# Design review: a three-helix face against a GNAT family N-acetyltransferase

One aspartate gives this site its character. It sits in a loop of the target, a GNAT family N-acetyltransferase, beside a surface built mostly from small and greasy helix residues. A binder here has to cover that smooth surface and also satisfy a negative charge at its edge. Enzymes of this family typically transfer an acyl group from acyl-coenzyme A to an amine.

All structures were modelled, and whether a mutation helped, hurt or left binding alone was decided by computation, not by experiment.

Target sequence: MPRIRPAHVDDLPAISAVCLAAFTAAVAPSLSAAGIATFGSVAAAEAFGARLQGDNHILVTEQDGRVVGVIELKEGRHLAMLFVDPACQGQGIGHALFEAVLPQVREPVVTVRASLNAVPTYLRYGFALDGEVGEFNGLVYQQMVRAAT

Starting binder, 90 residues: NIFKNMLKVLKKLEESFEDASEKEKRGILEFVVVIDFYVEERKRKAKDEGSEAYKEIKRIIKKFQRPIRRFKKQFGGEDEDDDYEKYEFR

Co-folded model of the target and the binder:
């Protein structure tokens, strides 16, 4: 049975692997090598480890003893990561992670910088577009915002 | 197919690596290390879904082994020059 729980330090390699696998499946083919390199740095296991020590809530979905989903809420206000293993998509894992992290939001709104392919998903979660498509170090995103409740 | 997309991405990284900035080279190597881990953990599925893609993935990853070893020696701890908290991507 799928189970959502807080991330542990021992999960870090698996967390990184799930995030990069999902990124590779859906986002990376449309990006430059510079954008791919940027994501490689932010999603490295050691980078997640540093953020786990900060003001970040990282939850994982565990299924059959493996991490298959990851969500990261930064500073109680910003979704920094939401990825599901490509082999496990279509099972509601992403939505369950989002619902599980919402009680940890500390601001009236929650924000995300969505990859373009993920915009329809966030619209279904109740987010709205917030400005124009942007780019940061080769990573293309759509800023989106949702009321916390 | 995830493994076909991985191969496409790895080929792009292989072609770009020598001309990349040092910061970008580091990110590329970190990406390759994690992809190798993912593929190894799912070795049976990778071979079943496309043995040719799997072979090519392993061939390309092998080309990165020497740069990865140098990176690990040189980078004995975390790289504290980058502000990773500014790279908030989904």
């Amino acid at each position: 049975m799928p189970r959502i729980r807080p991330a542990h330090v021992d999960d870090l390699p698996a967390i990184s692997a799930v995030c990069l696998a999902a990124f590779t499946a859906a986002v990376a083919p449309s990006l430059s090598a510079a954008g791919i390199a940027t994501f490689g740095s932010v999603a490295a296991a050691e980078a997640f480890g540093a953020r786990l020590q900060g003001d970040n809530h990282i939850l994982v979905t565990e299924q059959d003893g493996r991490v298959v989903g990851v969500i990261e809420l930064k500073e109680g206000r910003h979704l920094a990561m939401l990825f599901v293993d490509p082999a496990c998509q279509g099972q509601g894992i992403g939505h369950a992670l989002f619902e599980a992290v919402l009680p940890q939001v500390r601001e009236p709104v929650v924000t995300v910088r969505a990859s373009l392919n993920a915009v329809p998903t966030y619209l279904r979660y109740g987010f709205a577009l917030d400005g124009e498509v942007g780019e940061f170090n080769g990573l293309v995103y759509q800023q989106m915002v949702r009321a916390a409740t | 197919n995830i493994f076909k997309n991985m191969l496409k991405v790895l080929k792009k990284l292989e072609e770009s690596f020598e001309d990349a900035s040092e910061k970008e080279k580091r990110g590329i190597l970190e990406f390759v290390v994690v992809i190798d881990f993912y593929v190894e953990e799912r070795k049976r599925k990778a071979k079943d879904e496309g043995s040719e893609a799997y072979k090519e993935i392993k061939r390309i990853i092998k080309k990165f082994q020497r740069p990865i070893r140098r990176f690990k020696k040189q980078f004995g701890g975390e790289d504290e020059d980058d502000d990773y908290e500014k790279y908030e991507f989904r």

The aspartate is target Asp85. In the starting model, binder Tyr38 hydrogen-bonded to it and binder Arg42 formed a salt bridge with it. Both belong to the stretch formed by helix 2 and the loop after it. From helix 2, Phe31, Val34 and Phe37 also covered target residues such as Leu20, Ala17 and Pro13. Helix 1 ran alongside, with Ile2, Met6, Val9 and Leu13 against target Ala21, Thr24, Ala33 and Ile36. Helix 5 touched a separate edge near target Val42, Lys74 and His78. Each step below was compared with the incumbent, the best design so far.

## Step 1: p.Leu13Tyr + p.Val34Ala + p.Phe37Arg

What happened to predicted binding with p.Leu13Tyr + p.Val34Ala + p.Phe37Arg was that it went down, and by a large margin. The starting design stayed the incumbent. There, Leu13 on helix 1 had sat against target Ala33 and Ile36, Val34 against Ser16, Ala17 and Leu20, and Phe37 against Pro13 and Ala17. The model gave no trustworthy placement for the variant, so its new contacts could not be read. A plausible factor was arginine's charge replacing a greasy ring at position 37, but the three mutations were not separated.

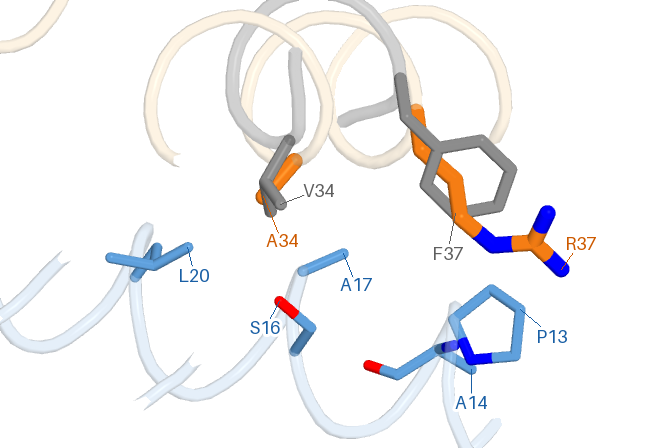
Close-up of p.Val34Ala and p.Phe37Arg, with the old side chains gray, the new ones orange, and target residues Pro13, Ala14, Ser16, Ala17 and Leu20 blue. Here and below, any dashes link polar atoms that lie close in one sampled model; the text goes by what most predictions agree on, which may be fewer bonds.

## Step 2: p.Asn5Lys + p.Leu13Tyr + p.Glu30Tyr

Entry p.Asn5Lys + p.Leu13Tyr + p.Glu30Tyr — predicted effect: strongly unfavorable for binding. The starting design remained the incumbent. In it, the Asn5 side chain had hydrogen-bonded to the backbone of target Ala25, and Glu30 on helix 2 had hydrogen-bonded to target Ser41 while touching Ala44. Leu13 had filled its place by Ala33 and Ile36. Again the variant's position on the target was too uncertain to interpret. The larger, more polar tyrosine at 13 may have suited that greasy spot poorly, though the other two mutations could have contributed.

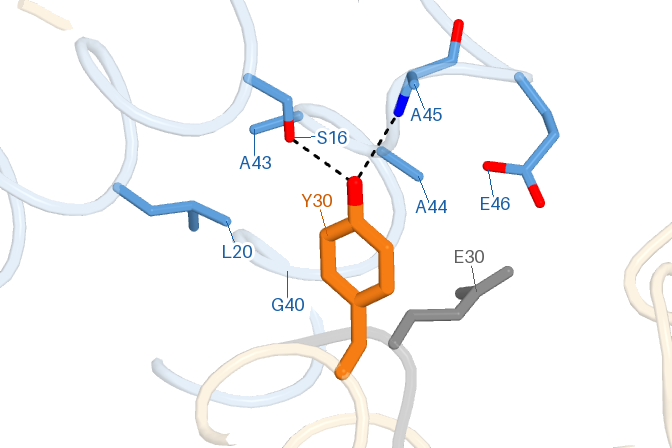
Close-up of p.Glu30Tyr, with target residues Ser16, Leu20, Gly40, Ala43, Ala44, Ala45 and Glu46.

## Step 3: p.Met6Leu + p.Leu13Tyr + p.Phe37Arg

Taken as a unit, the p.Met6Leu + p.Leu13Tyr + p.Phe37Arg variant was predicted to bind far less tightly than the incumbent, which was kept. Met6 on helix 1 had lain against target Ala21 and Thr24, while Leu13 and Phe37 had made the greasy contacts described above. No reliable pose came back, so the loss could not be traced to particular contacts. Methionine to leucine is a mild exchange; the changes at 13 and 37 were more drastic in polarity and, at 37, in charge, and so were the likelier sources of trouble.

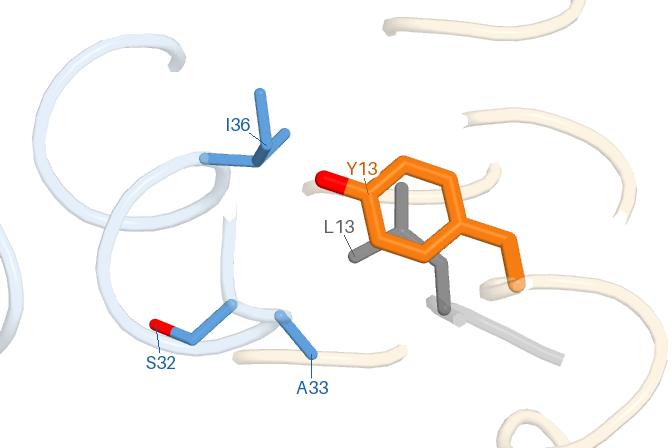
Close-up of p.Leu13Tyr, with target residues Ser32, Ala33 and Ile36.

## Step 4: p.Leu13Arg + p.Phe89Tyr

What happened to predicted binding with p.Leu13Arg + p.Phe89Tyr was that it went far down, and the starting design was retained. Leu13 had met target Ala33 and Ile36; Phe89, near the binder's C-terminal end, had touched target Phe39, Ser115 and Leu139. The variant had no dependable placement. A charged arginine facing alanine and isoleucine offered a reasonable explanation. Phe89Tyr added only a hydroxyl, but its share was not isolated.

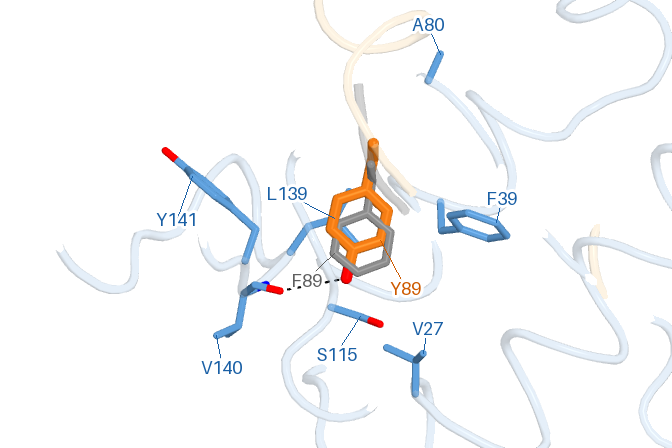
Close-up of p.Phe89Tyr, with target residues Val27, Phe39, Ala80, Ser115, Leu139, Val140 and Tyr141.

## Step 5: p.Glu24Tyr + p.Tyr38Phe

Entry p.Glu24Tyr + p.Tyr38Phe — predicted effect: strongly unfavorable for binding. The incumbent did not change. This time the pose was readable. Tyr24, at the start of helix 2, touched the same target residues as Glu24 had, Ala34 and Ala37. Phe38 kept its contacts with target Ala17 and Ala21 but lost the hydrogen bond to Asp85. Nearby, Glu30 gave up its hydrogen bond to Ser41 and came close to Glu46, a like charge. Phenylalanine lacks tyrosine's hydroxyl, so the unsatisfied aspartate probably accounted for part of the drop.

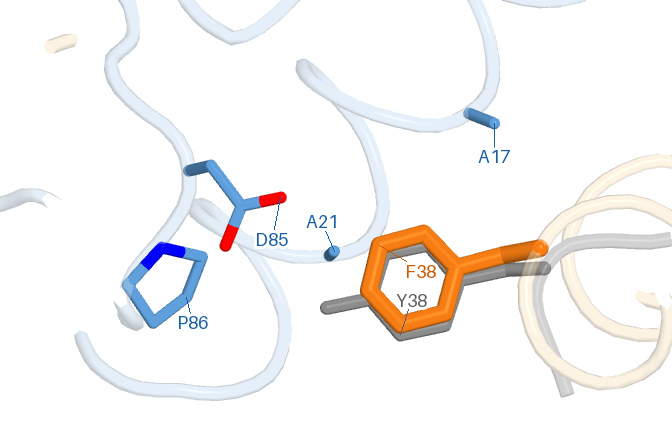
Close-up of p.Tyr38Phe, with target residues Ala17, Ala21, Asp85 and Pro86.

## Step 6: p.Tyr84Arg + p.Glu88Gln

Taken as a pair, the p.Tyr84Arg + p.Glu88Gln variant was predicted to bind about as tightly as the incumbent, and the starting design was kept. Both positions lie on helix 5. Tyr84 had touched target Ser41 and Val42; Arg84 touched Ser41 and Ala47. Glu88 had formed a salt bridge with target Lys74 and a hydrogen bond with His78; Gln88 still touched both residues but, being neutral, made no salt bridge. The even result suggested that this edge contributed little, or that the two changes offset each other.

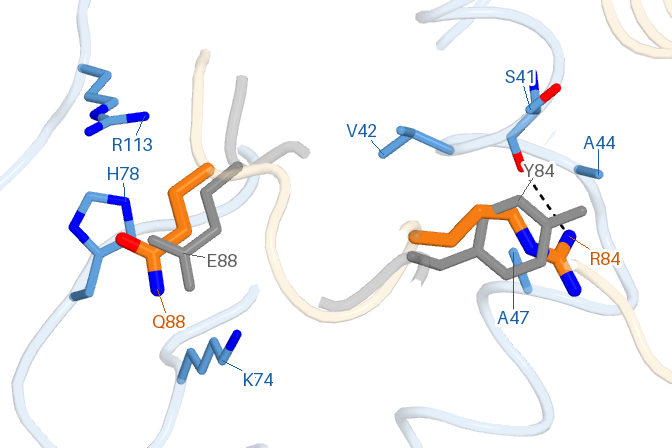
Close-up of p.Glu88Gln and p.Tyr84Arg, with target residues Ser41, Val42, Ala44, Ala47, Lys74, His78 and Arg113.

## Step 7: p.Val34Ala + p.Glu41Ser + p.Arg70Glu

What happened to predicted binding with p.Val34Ala + p.Glu41Ser + p.Arg70Glu was that it went up. All three mutations were carried forward in a new incumbent. Ala34 still touched target Ser16 and Leu20 but no longer Ala17. Position 41, previously without a steady contact, now hydrogen-bonded through its backbone to target Arg66. Position 70 had no steady contact before or after. Tyr38 also gained contact with Asp85, and Phe37 with Ala14, while Glu30 lost its hydrogen bond to Ser41 and Lys12 its bond to the backbone of Pro29. The small alanine may have suited this closely covered surface, but the credit belonged to the trio.

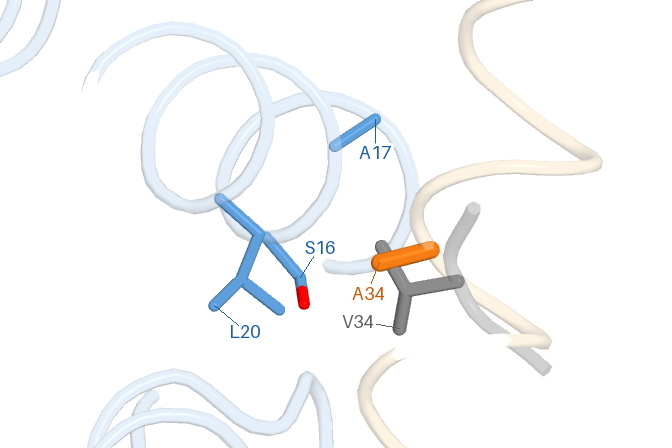
Close-up of p.Val34Ala, with target residues Ser16, Ala17 and Leu20.

## Step 8: p.Glu30Tyr + p.Phe31Ile + p.Lys45Leu

Entry p.Glu30Tyr + p.Phe31Ile + p.Lys45Leu — predicted effect: unfavorable for binding. The step 7 design remained the incumbent. Tyr30 touched target Gly40, Ser41 and Ala44 and no longer held a negative charge near Glu46. Ile31 kept the contacts of Phe31 with Leu20 and Ile36 and added Gly40. Position 45 brushed Ala87 either way. Elsewhere, Ile28 lost Ala37 and Ala34 lost Ser16, while Lys12 regained its bond to the backbone of Pro29. The local contacts looked at least as good as before, so they did not explain the decline.

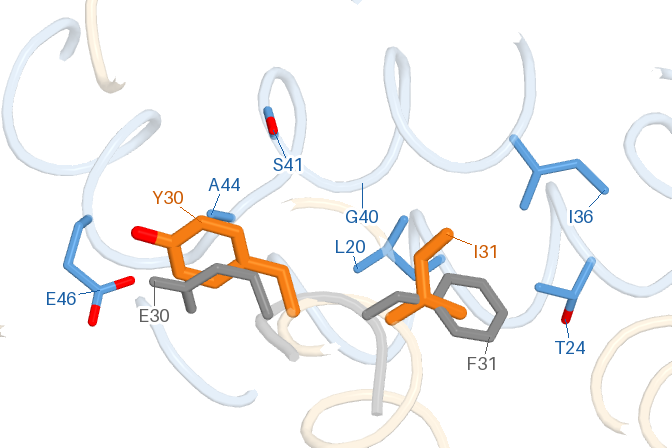
Close-up of p.Phe31Ile and p.Glu30Tyr, with target residues Leu20, Thr24, Ile36, Gly40, Ser41, Ala44 and Glu46.

## Step 9: p.Ile2Leu + p.Met6Leu + p.Phe31Ile

Taken as a trio, the p.Ile2Leu + p.Met6Leu + p.Phe31Ile variant was predicted to bind less tightly than the incumbent, which stayed in place. On helix 1, Leu2 kept target Pro86 but lost Ala25, and Leu6 kept Thr24 but lost Ala21. Ile31 again held Leu20 and Ile36 and gained Gly40. Ala34 lost Ser16 and Ile28 lost Ala37. The thinner coverage by helix 1 was a likely contributor, although the trio left the effect of each mutation open.

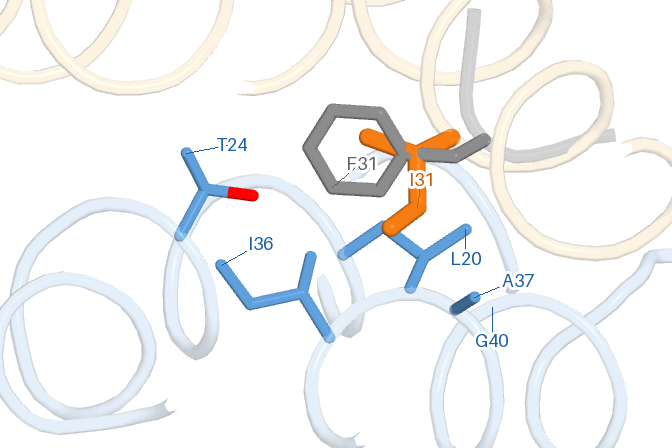
Close-up of p.Phe31Ile, with target residues Leu20, Thr24, Ile36, Ala37 and Gly40.

## Step 10: p.Asn5Lys + p.Phe31Thr

What happened to predicted binding with p.Asn5Lys + p.Phe31Thr was that it went up, so both mutations joined the incumbent. In the step 7 design, Asn5 had only grazed target Thr24, Ala25 and Pro29. The Lys5 side chain hydrogen-bonded to the backbone of Ala25 and rested against that residue. Thr31 kept Leu20 but gave up Ile36, so the gain did not come from wider contact there. Lysine's longer, polar side chain offered the clearer explanation, though the pair was never split.

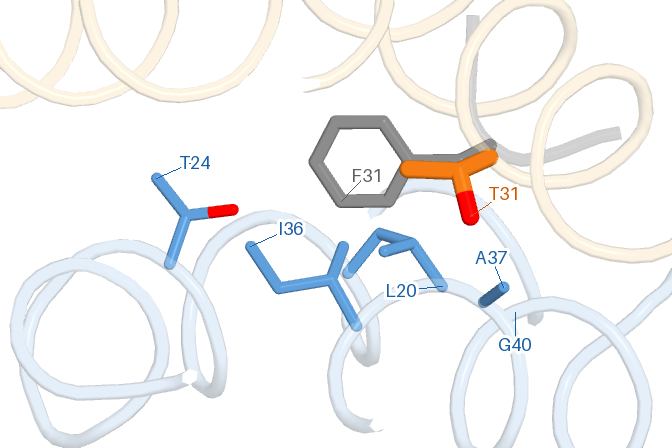
Close-up of p.Phe31Thr, with target residues Leu20, Thr24, Ile36, Ala37 and Gly40.

## Step 11: p.Ala20Ser + p.Thr31Ile + p.Asp81Gly

Entry p.Ala20Ser + p.Thr31Ile + p.Asp81Gly — predicted effect: unfavorable for binding. The step 10 design stayed the incumbent. Positions 20 and 81, both in loops, had no steady target contact before or after. Ile31 touched Leu20, Ile36 and Gly40, more than Thr31 had. Yet Lys5 lost its hydrogen bond to the backbone of Ala25, and Ile2 lost Ala21 and Thr24. Those losses on helix 1 may have outweighed the extra greasy contact.

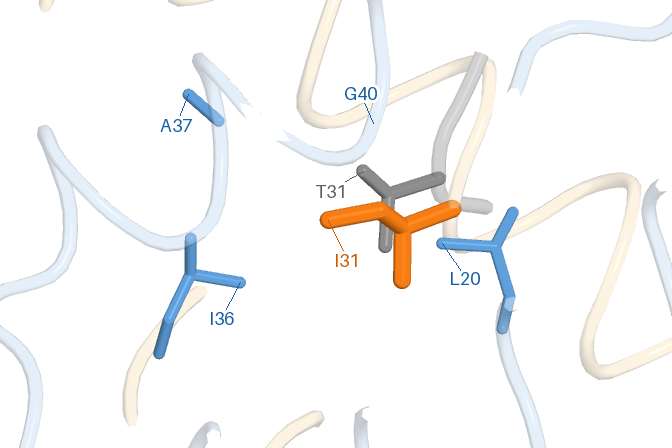
Close-up of p.Thr31Ile, with target residues Leu20, Ile36, Ala37 and Gly40.

## Step 12: p.Ala34Arg + p.Phe89Leu

Taken as a pair, the p.Ala34Arg + p.Phe89Leu variant was predicted to bind less tightly than the incumbent, which was kept. Arg34 reached more of the target than Ala34 had, touching Pro13, Ser16, Ala17 and Leu20 and hydrogen-bonding to Ser16. Position 89 had no steady contact in either version. The whole pose shifted, however: Ile2 lost Ala21 and Thr24, and Lys5 lost its hydrogen bond. A bulky, charged side chain probably fitted poorly where alanine had been.

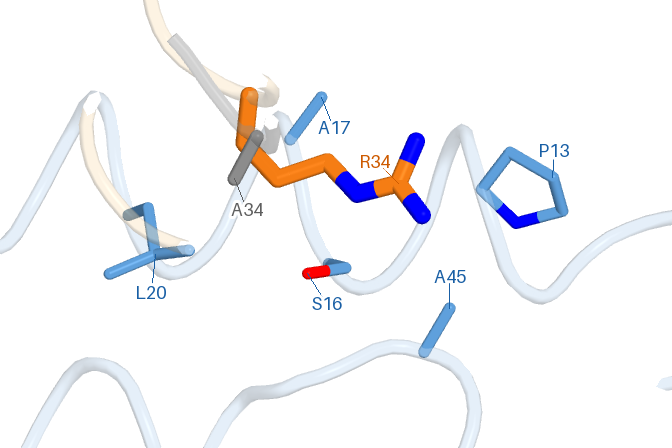
Close-up of p.Ala34Arg, with target residues Pro13, Ser16, Ala17, Leu20 and Ala45.

## Step 13: p.Tyr38Leu + p.Ser41Arg

What happened to predicted binding with p.Tyr38Leu + p.Ser41Arg was that it went far down, leaving the step 10 design as the incumbent. Leu38 held target Ala17 and Ala21 but lost both its contact and its hydrogen bond with Asp85. Arg41 formed a salt bridge with Asp85, but it also came near Arg66, a like charge, and the backbone hydrogen bond to Arg66 disappeared. The new salt bridge apparently did not make up for the lost tyrosine and the added repulsion.

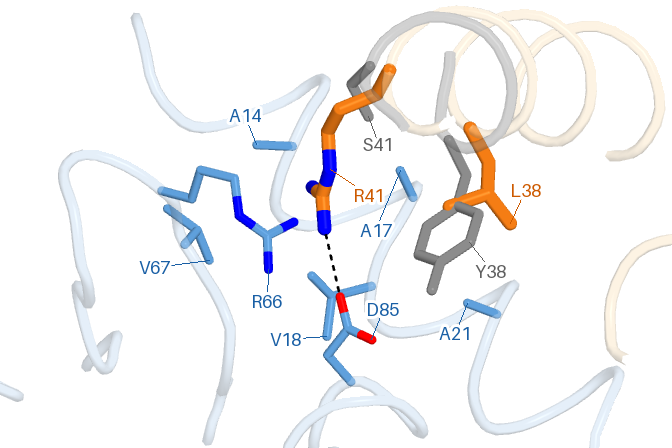
Close-up of p.Tyr38Leu and p.Ser41Arg, with target residues Ala14, Ala17, Val18, Ala21, Arg66, Val67 and Asp85.

## Step 14: p.Glu30Ile + p.Thr31Glu

Entry p.Glu30Ile + p.Thr31Glu — predicted effect: strongly unfavorable for binding. The incumbent was unchanged. Ile30 touched target Gly40 and Ala44 and removed the like charge near Glu46. Glu31 touched Leu20, Phe23 and Ile36 and hydrogen-bonded to Thr24. Even so, Lys5 lost its bond to the backbone of Ala25, and Ile2 lost Ala21 and Thr24. A negative charge among leucine, phenylalanine and isoleucine was the likeliest fault, with the part played by Ile30 unresolved.

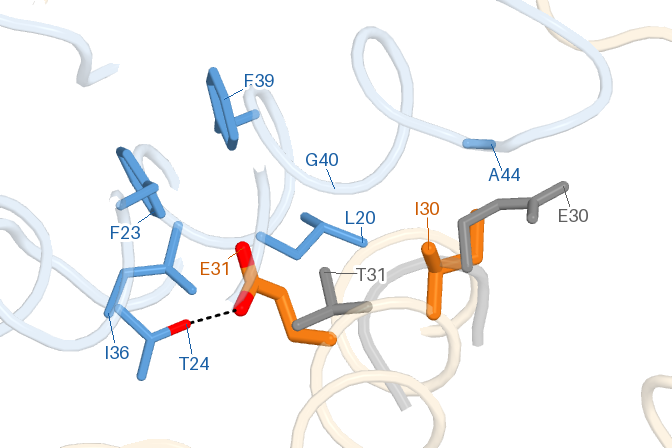
Close-up of p.Thr31Glu and p.Glu30Ile, with target residues Leu20, Phe23, Thr24, Ile36, Phe39, Gly40 and Ala44.

## Step 15: p.Glu30Tyr + p.Thr31Ile + p.Asp83Asn

Taken as a trio, the p.Glu30Tyr + p.Thr31Ile + p.Asp83Asn variant was predicted to bind far less tightly than the incumbent, which held. Tyr30 touched target Gly40 and Ala44, away from the like charge of Glu46. Ile31 touched Leu20, Ile36 and Gly40. Asp83 had made only a faint contact with Phe136, and Asn83 made none. Nothing in these contacts accounted for so large a fall.

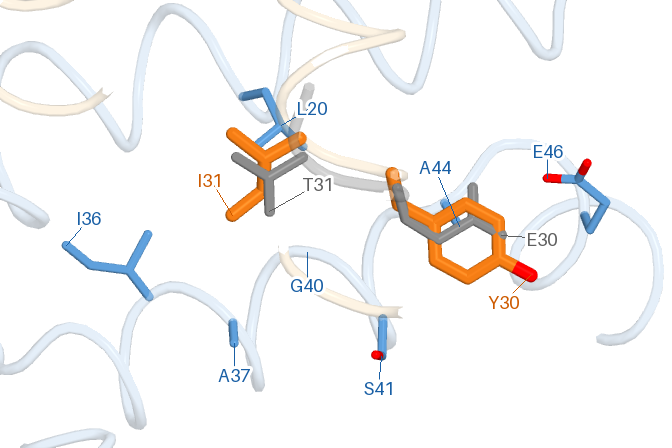
Close-up of p.Thr31Ile and p.Glu30Tyr, with target residues Leu20, Ile36, Ala37, Gly40, Ser41, Ala44 and Glu46.

## Step 16: p.Asp19Glu + p.Glu30Tyr

What happened to predicted binding with p.Asp19Glu + p.Glu30Tyr was that it stayed put, and the step 10 design was kept. Position 19 had no steady target contact before or after. Tyr30 touched Ser41, Ala44 and Glu46, where Glu30 had touched Ala44 and faced the like charge of Glu46. Losing that repulsion brought no visible benefit. The result also suggested that Tyr30 by itself was not what sank step 15.

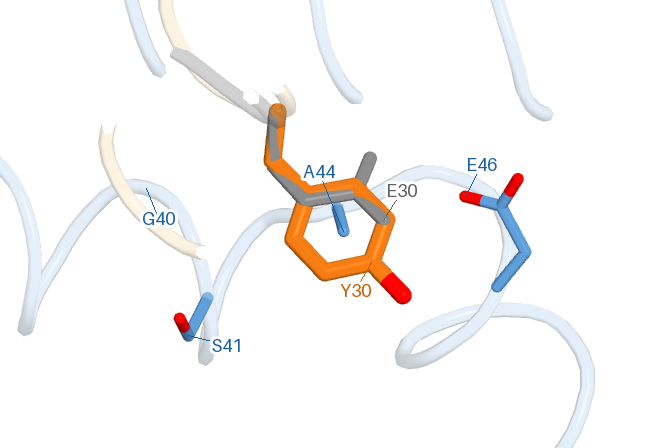
Close-up of p.Glu30Tyr, with target residues Gly40, Ser41, Ala44 and Glu46.

## Step 17: p.Val9Met + p.Phe89Glu

Entry p.Val9Met + p.Phe89Glu — predicted effect: neutral for binding. The incumbent was kept. On helix 1, Met9 retained target Ile36 and added Thr24. Position 89 had no steady contact with either side chain, and the pose shifted somewhat. Methionine is greasy like valine, which fitted the even result.

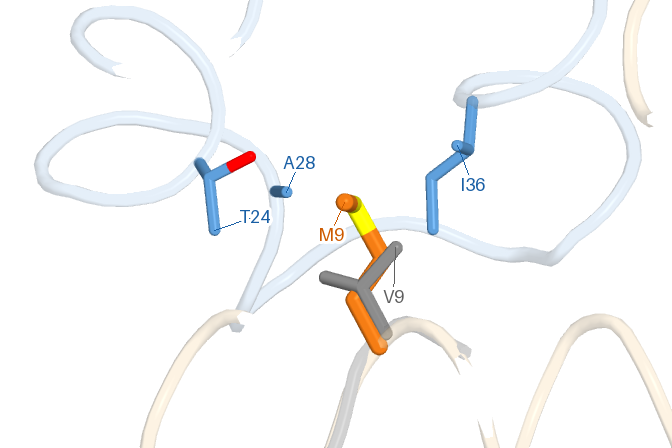
Close-up of p.Val9Met, with target residues Thr24, Ala28 and Ile36.

## The best design

The best design overall was the one from step 10. It differed from the start by p.Asn5Lys + p.Phe31Thr + p.Val34Ala + p.Glu41Ser + p.Arg70Glu, and was predicted to bind better than the starting design, with a confident modelled interface.

Final binder: NIFKKMLKVLKKLEESFEDASEKEKRGILETVVAIDFYVESRKRKAKDEGSEAYKEIKRIIKKFQRPIREFKKQFGGEDEDDDYEKYEFR

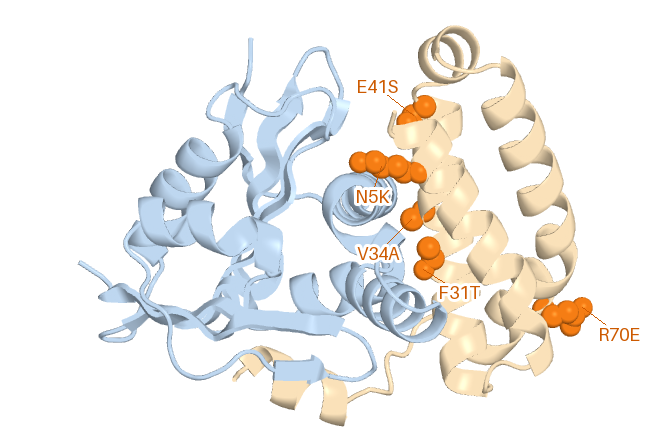
The whole final complex, target pale blue and binder pale orange, with the side chains that differ from the start as orange spheres.

## What this target wants from a binder

The predictions favored a binder whose helices 1 and 2 carried the interface. On helix 1, a greasy residue was favored at position 13, against target Ala33 and Ile36: every variant with tyrosine or arginine there fell far, though always with other mutations. Position 9 accepted valine or methionine. Ile2 and Met6 were best left alone, since leucine at both, alongside Ile31, came with a loss. Lysine at 5 was favored for its bond to the backbone of Ala25, though it succeeded only alongside Thr31 and failed in a trio with Tyr13.

On helix 2, tyrosine at 38 was the clearest preference. Phenylalanine and leucine both lost the hydrogen bond to Asp85, and both pairs fell far. Arg42 also served that aspartate and was never varied. Position 34 favored a small residue over arginine. Position 31 favored threonine: isoleucine was present in four losing combinations, and glutamate in one that fell far. Serine at 41 came with a gain, and arginine with a large loss beside Leu38. Phe37 was best kept greasy, although arginine there was tried only together with Tyr13. Position 30 tolerated tyrosine.

Above all, the predictions advised against placing charge on the greasy helix surface, leaving Asp85 without its tyrosine, or counting extra contacts as a gain. Several losing variants touched more of the target at the mutated position than the incumbent did, while often losing contacts on helix 1.